# Shaping an antibody interface against Spt4

The target is transcription elongation factor Spt4 from Thermococcaceae.

Target sequence: MAKERACRHCHYITTEDRCPVCGSRDLSDDWFDLVIVLDVESRIAKKLRESIPEAAKVPGKYAIRVR

Starting antibody Fv, with each chain numbered sequentially: VH: QVQLVQSGAEVKKPGASVKVSCKGSGYTFTSYFMHWVRQAPGQRLEWIGEIHPKYGIARYNQKFKGRVTLTVDISASTAYMELSSLRSEDTAVYYCARERRGSSGLDIWGQGTLVTVSS VL: DVVMTQSPLSLPVTPGEPASISCRSSQSLVDRDGDLQLNWYLQKPGQSPQLLIYGASNRASGVPDRFSGSGSGTDFTLKISRVEAEDVGVYYCMQGLHKPVTFGQGTKVEIK

This is the structural model for those sequences.
Amino acid sequence: MAKERACRHCHYITTEDRCPVCGSRDLSDDWFDLVIVLDVESRIAKKLRESIPEAAKVPGKYAIRVR
Amino acid sequence: QVQLVQSGAEVKKPGASVKVSCKGSGYTFTSYFMHWVRQAPGQRLEWIGEIHPKYGIARYNQKFKGRVTLTVDISASTAYMELSSLRSEDTAVYYCARERRGSSGLDIWGQGTLVTVSS
Amino acid sequence: DVVMTQSPLSLPVTPGEPASISCRSSQSLVDRDGDLQLNWYLQKPGQSPQLLIYGASNRASGVPDRFSGSGSGTDFTLKISRVEAEDVGVYYCMQGLHKPVTFGQGTKVEIK
Repeated sequence: MAKERACRHCHYITTEDRCPVCGSRDLSDDWFDLVIVLDVESRIAKKLRESIPEAAKVPGKYAIRVR
Repeated sequence: QVQLVQSGAEVKKPGASVKVSCKGSGYTFTSYFMHWVRQAPGQRLEWIGEIHPKYGIARYNQKFKGRVTLTVDISASTAYMELSSLRSEDTAVYYCARERRGSSGLDIWGQGTLVTVSS
Repeated sequence: DVVMTQSPLSLPVTPGEPASISCRSSQSLVDRDGDLQLNWYLQKPGQSPQLLIYGASNRASGVPDRFSGSGSGTDFTLKISRVEAEDVGVYYCMQGLHKPVTFGQGTKVEIK
């Protein structure tokens, strides 16, 4: 079915043609280390933003590493 | 048939706000980015911003940052653009336009809403 | 912002003759998948813009085959093989790769 790709900019995982969070078309199918963010103010969301400032601004699935 | 129908013309004074609506029909509203574009008299088309209806996430042309808000009402299949602190330079026809799947082309446009700002 | 420059800005034509419109971008419009994010629109008098060409060379639904697009990187061309009276209006190119989305100045095509 539709392949899950991660945005190289914000690491959001999507099956859309471009990232619905940041609008980038720069999506990769070479990603790993899934994190599910339910609360954007959670400890995991804040920690993710330390290395990926654009990440975890909305709930969703995020990849820690995207190549 | 796929169409976007916009609210009617508005006449506003400087400093006021305007909210333009755009109702989509004939397609799955939540599957397509919606764009807002304006055209001042004799000027080129100018991009205001975009919103994804499913996620409610908007992005704005920095030129309008702080004055424009894009929203959607999914249950009504309607997008809204609100522009505040109006000036005479904001006099333009305002369009909503749907982004096609797979590319950046805007394949369906509303009929346009004339907003006139005069003292 | 990416600057889109069209030429000519005014293009008087005789019906039945070819027409050609140029669009140049200040930055490459090739995305990471190798696709060109350049689009062409026609705004007929008193109407909303309508999509003619997407991805530099693909005709939108319902667009006659007398319209064709080409280009690469930063230089793009819209051609009308035989202009008809219904083709009058203002033609715009638009880049959709870089934010903000930007349009060319427009090329007004009219019958001379």

All the structures and changes in binding described here are computational predictions, not laboratory observations.

## The heavy chain around target R18

Round 1 makes the substitution heavy E50Y in CDR-H2, where the starting glutamate forms a salt bridge with target R18. Predicted affinity falls sharply, and the starting design remains the running best. The variant cannot be placed reliably on the target, so there are no new contacts to inspect. Tyrosine removes a negative charge and adds a bulky ring, which probably spoils a close fit to the arginine.

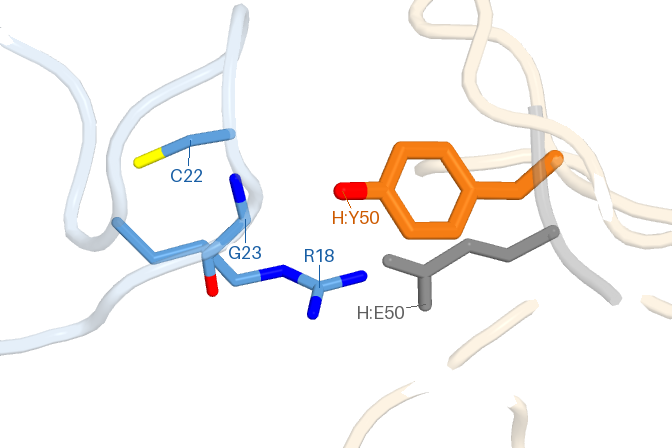
Heavy E50Y beside target R18, C22 and G23, with the old side chain in gray, the new one in orange and target residues in blue. Only one of the repeated predictions is pictured each time, with dashes for its possible hydrogen bonds; the text follows the consensus of the predictions, so the two can differ.

Round 2 combines heavy F33Y and heavy R59L. The phenylalanine, in CDR-H1, rests against target R18 and P20. The arginine, in CDR-H2, hydrogen bonds to the backbone of target V21 and C22 and leans on the latter, but also brings its positive charge near target R18.

Predicted binding is essentially unchanged, and neither substitution is kept. The tyrosine preserves the ring contacts and adds a hydrogen bond to the backbone of target R18, while the leucine only touches target C22. Nearby, heavy H52 leaves target P20, and both it and heavy Y55 hydrogen bond to target E16. New bonds and reduced repulsion may roughly offset the bonds lost.

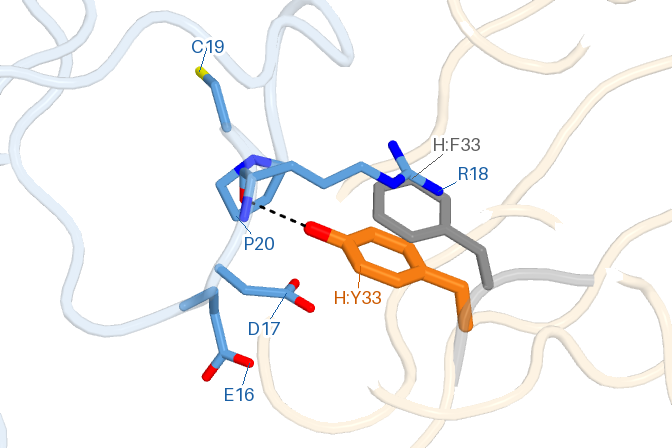
Heavy F33Y with target E16, D17, R18, C19 and P20.

Round 3 tries heavy E50D with heavy E99M. Both glutamates form salt bridges with target R18, and heavy E99, in CDR-H3, also pairs with target R25. Predicted binding is far weaker, so the pair is dropped. No dependable bound structure emerges. Shortening one acid and neutralizing the other likely leaves the target arginines poorly matched, though the two effects cannot be separated.

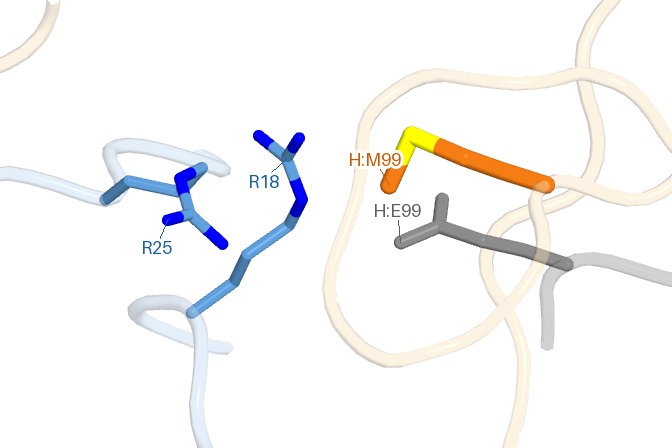
Heavy E99M with target R18 and R25.

## CDR-L1 and the nonpolar patch around target P20

Round 4 pairs heavy I57V with light R32K. The isoleucine, in CDR-H2, lies against target V21 and V58, and the arginine, in CDR-L1, sits against target D26 and forms a salt bridge with it.

The result is about level with the running best by the score, and the starting design stays. The valine only grazes the same target residues. The lysine still touches target D26 but lacks the salt bridge, while light D33 gains one with target R5. That exchange may explain why so little changes overall.

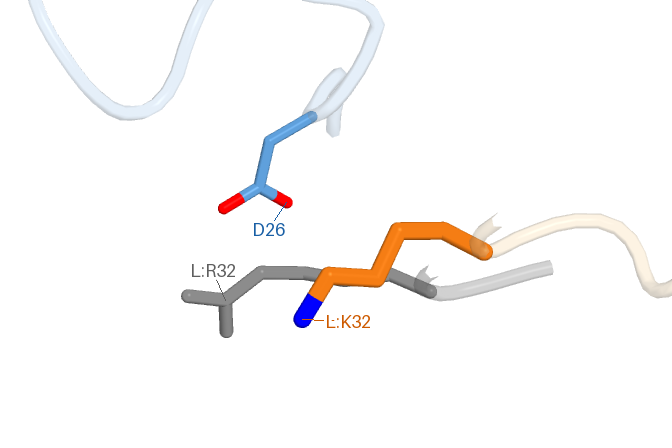
Light R32K with target D26.

Round 5 introduces heavy F33M and light Q37Y. The phenylalanine covers target R18 and P20, whereas the glutamine, in CDR-L1, just brushes target R25. Predicted binding is reduced, and both substitutions are set aside. The tyrosine makes fuller contact with target R25, but the methionine holds only target R18 and loses target P20. A flat ring may suit the proline better than a flexible chain does, although the light chain change could also contribute.

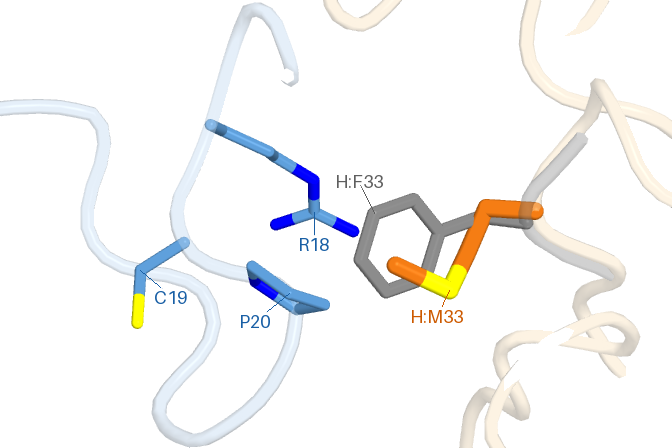
Heavy F33M with target R18, C19 and P20.

## CDR-H2 and its neighboring loops

Round 6 makes heavy Y55H and heavy R101K. The tyrosine, in CDR-H2, rests on target P20, and the arginine, in CDR-H3, forms a salt bridge with target E16.

Predicted affinity rises, and this design becomes the running best. The histidine hydrogen bonds to target Y12 and lies against target V58. The lysine preserves the salt bridge, and heavy H52 gains a hydrogen bond to target E16. A compact ring with polar nitrogens plausibly suits this mix of polar and nonpolar partners, but the gain belongs to the pair of substitutions.

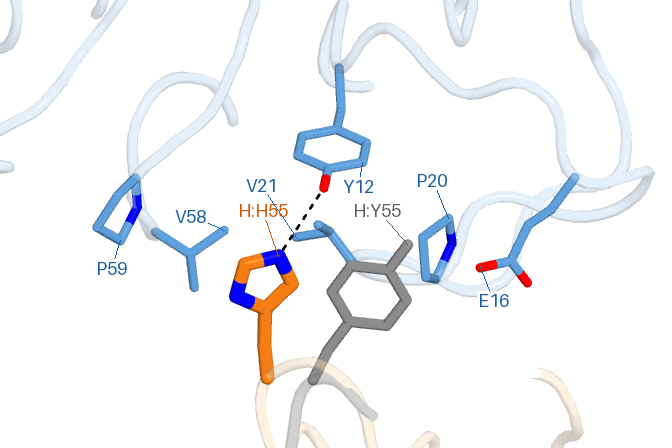
Heavy Y55H with target Y12, E16, P20, V21, V58 and P59.

Round 7 tests heavy E50R and light R32Y. The glutamate pairs with target R18. The light chain arginine holds target D26 through contact and a salt bridge, and in this running best it also sits near the positive charge of target R8.

The variant is far inferior by the score and is discarded. Its position on the target is too uncertain to read contacts from. The likely trouble is electrostatic: a positive residue would now face target R18, and target D26 would lose its charged partner.

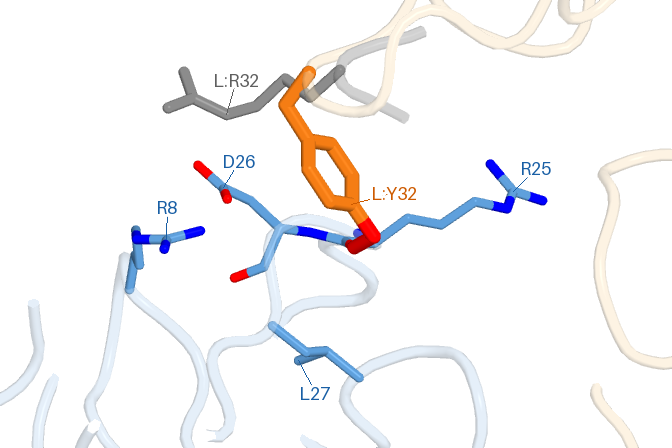
Light R32Y with target R8, R25, D26 and L27.

Round 8 makes heavy I57V alone. In the running best, the isoleucine has only glancing contact with target P20, V21 and V58. Predicted binding is stronger, so the valine is carried forward with heavy H55 and K101. It skims the same target residues, and the contacts do not explain the gain. Round 4 included this substitution with a partner and in a different background, either of which could account for the different result.

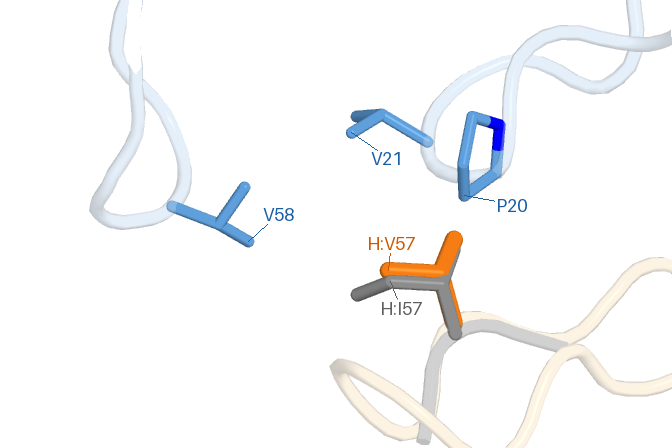
Heavy I57V with target P20, V21 and V58.

Round 9 tries heavy H52Y in CDR-H2. The histidine hydrogen bonds to target E16 and nestles against both that residue and target P20. Predicted affinity falls steeply, and the histidine stays. Tyrosine keeps the proline contact but loses its hold on target E16. Although it can donate a hydrogen bond, its hydroxyl lies farther out than the histidine nitrogens, probably in a poor position for this glutamate.

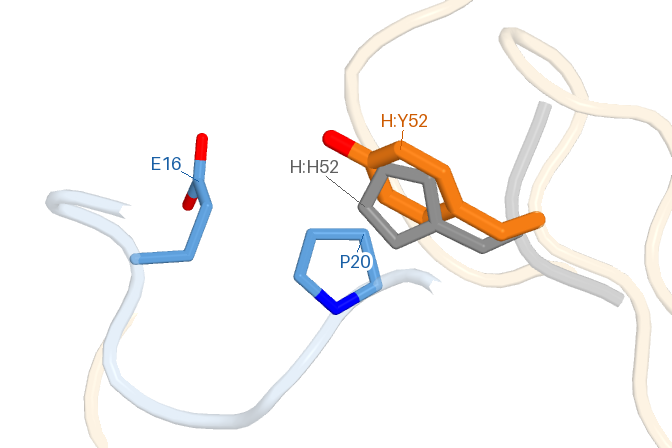
Heavy H52Y with target E16 and P20.

## Heavy positions 33 and 50

Round 10 makes heavy E50P, replacing the glutamate that pairs with target R18. Predicted binding is greatly reduced, and the running best stands. The prediction does not settle on a trustworthy complex. Proline offers the arginine no charge, and its constrained backbone may also distort the base of CDR-H2.

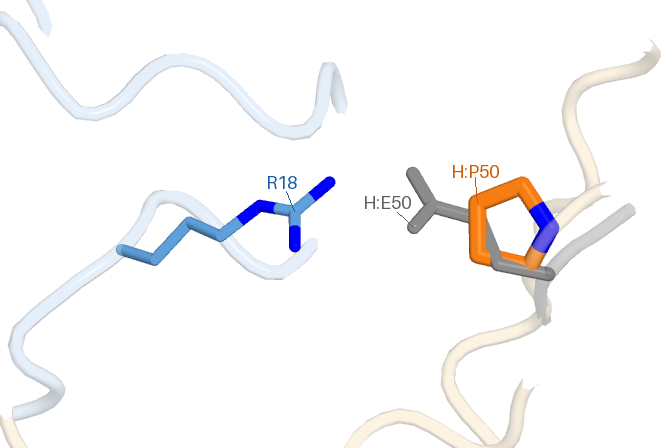
Heavy E50P with target R18.

Round 11 combines heavy F33Y and heavy E50D. In the running best, the phenylalanine lies across target R18, C19 and P20, and the glutamate has its salt bridge to target R18.

Predicted binding is much weaker, and neither substitution is retained. Yet the aspartate still forms the salt bridge, and the tyrosine touches target R18 and P20 and hydrogen bonds to the arginine's backbone. The neighbors shift: heavy H55 leaves target V58 and heavy R59 loses its hydrogen bond to target V21, while heavy V57 and R59 gain contact with target V21 and G23, respectively.

These mixed changes do not readily explain so large a loss. Heavy F33Y was tolerated in the round 2 pair, so suspicion falls on the shorter acid, which may reach target R18 only at a cost to the surrounding fit. Neither substitution is tested alone, however.

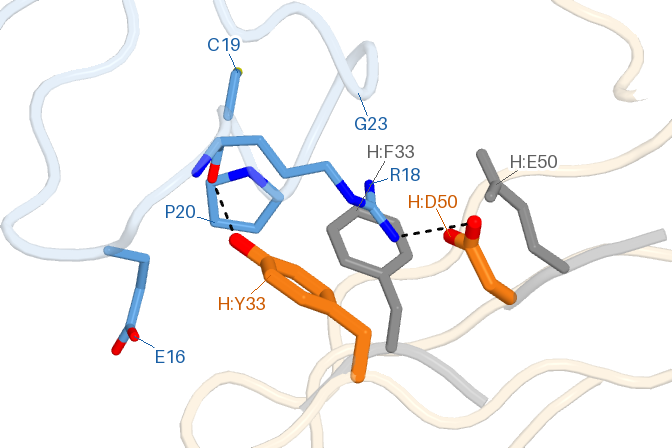
Heavy F33Y and heavy E50D with target E16, R18, C19, P20 and G23.

Round 12 makes heavy F33E, replacing the ring that spans target R18, C19 and P20. A large fall in predicted affinity follows, and the phenylalanine remains. No reliable binding arrangement is found. An acid might seem a natural partner for target R18, but heavy E50 and E99 already fill that role. Another probably crowds negative charge together while taking away the nonpolar surface that meets target P20.

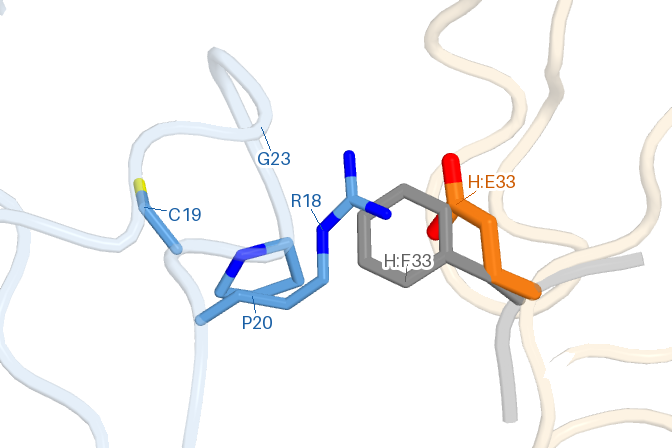
Heavy F33E with target R18, C19, P20 and G23.

## Polar contacts across both chains

Round 13 pairs heavy H52L with light R32H. The heavy chain histidine touches target E16 and P20 and hydrogen bonds to the glutamate. The light chain arginine forms its salt bridge with target D26, close to target R8.

By the score, this design is far inferior to the running best, and it is not kept. The leucine touches the same residues but cannot make the hydrogen bond, and the new histidine offers target D26 a hydrogen bond in place of a salt bridge. Target E16 switches partners from heavy K101 to heavy K54, and heavy H55 moves from target V58 to target P20. Together with round 9, this suggests that the hydrogen bond from heavy H52 matters, though the lost light chain charge may share the blame.

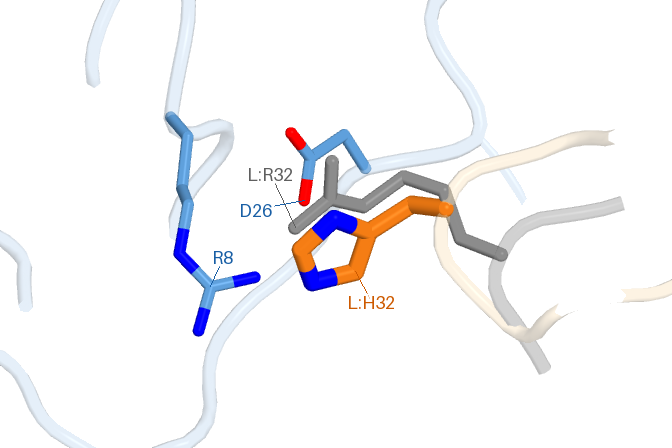
Light R32H with target R8 and D26.

Round 14 introduces heavy R59F and heavy E99Y. The arginine, near target R18, hydrogen bonds to the backbone of target V21 and C22. The glutamate forms salt bridges with target R18 and R25.

Predicted affinity falls a long way, leaving the running best in place. The phenylalanine rests on target C22 and G23, and the tyrosine hydrogen bonds to target D17 and R25 while touching target D17 and R18. Heavy H55 gains a bond to the backbone of target P59, but heavy K101 loses its salt bridge to target E16 and heavy S103 its backbone bond to target R25. Removing heavy R59 was tolerated in round 2, so losing the acid is the likelier cause, with neutral contacts a poor replacement for charge pairing.

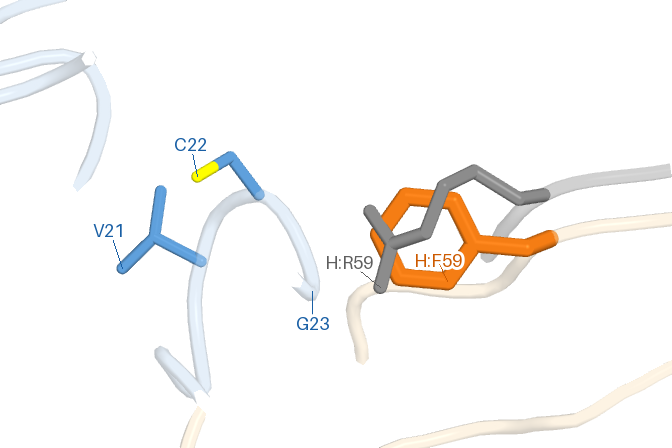
Heavy R59F with target V21, C22 and G23.

Round 15 tests heavy H55F and light K99M. The histidine lies against target Y12 and V58 and hydrogen bonds to the tyrosine. The lysine, in CDR-L3, holds a positive charge near target R18.

Predicted binding is weaker, and the pair is dropped. The phenylalanine contacts target Y12, V21 and V58 without a hydrogen bond, and the methionine has no consistent partner. Heavy F33 gains contact with target G23, while heavy S103 loses its backbone bond to target R25. The missing hydrogen bonds may outweigh any relief from repulsion.

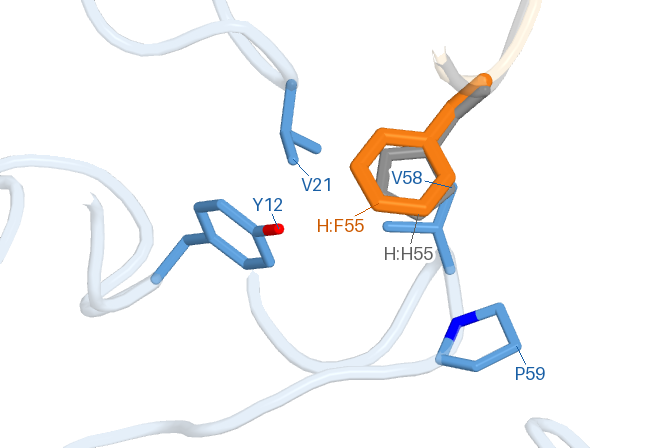
Heavy H55F with target Y12, V21, V58 and P59.

Round 16 makes light R32K and light Q37D, both in CDR-L1. The arginine pairs with target D26 while lying near target R8, and the glutamine has no persistent contact with the target.

Predicted binding is improved, and both substitutions enter the running best. The lysine keeps the contact with target D26 and, unlike in round 4, the salt bridge, and its charge is no longer close to target R8. The aspartate finds no steady partner. Reduced repulsion is a plausible reason, perhaps helped by longer-range attraction between the new acid and the target's arginines, but neither substitution can be credited alone.

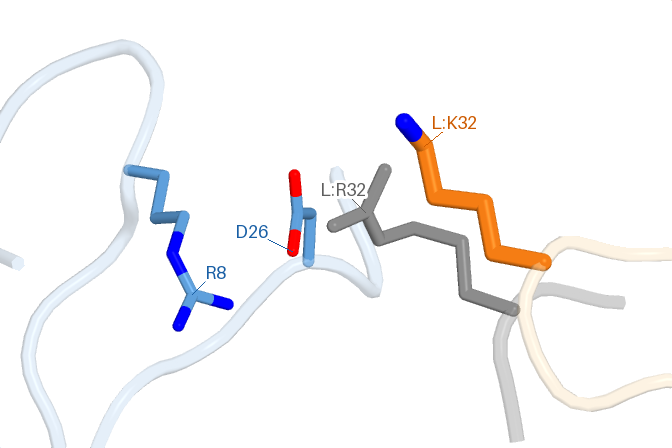
Light R32K with target R8 and D26.

## What Spt4 wants from a binder

The overall best design comes from round 16. It carries heavy Y55H, I57V and R101K with light R32K and Q37D, and its predicted binding is far stronger than that of the starting antibody.

Final sequence: VH: QVQLVQSGAEVKKPGASVKVSCKGSGYTFTSYFMHWVRQAPGQRLEWIGEIHPKHGVARYNQKFKGRVTLTVDISASTAYMELSSLRSEDTAVYYCARERKGSSGLDIWGQGTLVTVSS VL: DVVMTQSPLSLPVTPGEPASISCRSSQSLVDKDGDLDLNWYLQKPGQSPQLLIYGASNRASGVPDRFSGSGSGTDFTLKISRVEAEDVGVYYCMQGLHKPVTFGQGTKVEIK

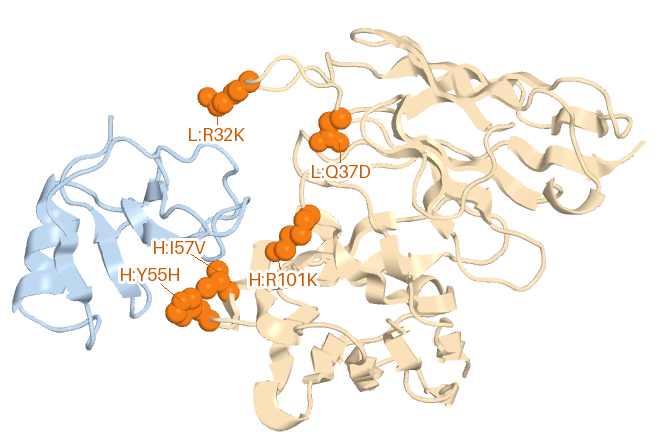
The whole final complex, with the target in pale blue, the antibody in pale orange and the side chains that differ from the start as orange spheres.

The predictions favor an interface centered on target R18, with glutamates at heavy positions 50 and 99 and the latter also reaching target R25. Every variant that changes either glutamate fares far worse, even when aspartate preserves the charge. Beside them, heavy position 33 is best served by an aromatic ring over target R18 and P20.

Around that center, the predictions favor histidines that combine close contact with a hydrogen bond: heavy H52 to target E16, and heavy H55 to target Y12. Valine is preferred to isoleucine at heavy position 57, beside target V21. Lysines at heavy 101 and light 32 supply positive partners for target E16 and D26, though they, like heavy H55 and light D37, arrive only as parts of pairs.

The changes to avoid, by these predictions, are removing, shortening or reversing the central acids, putting an acid in place of the ring at heavy 33, and exchanging the histidines for side chains that lose their hydrogen bonds. Added contact surface does not appear to make up for losing a well-placed polar partner on this target.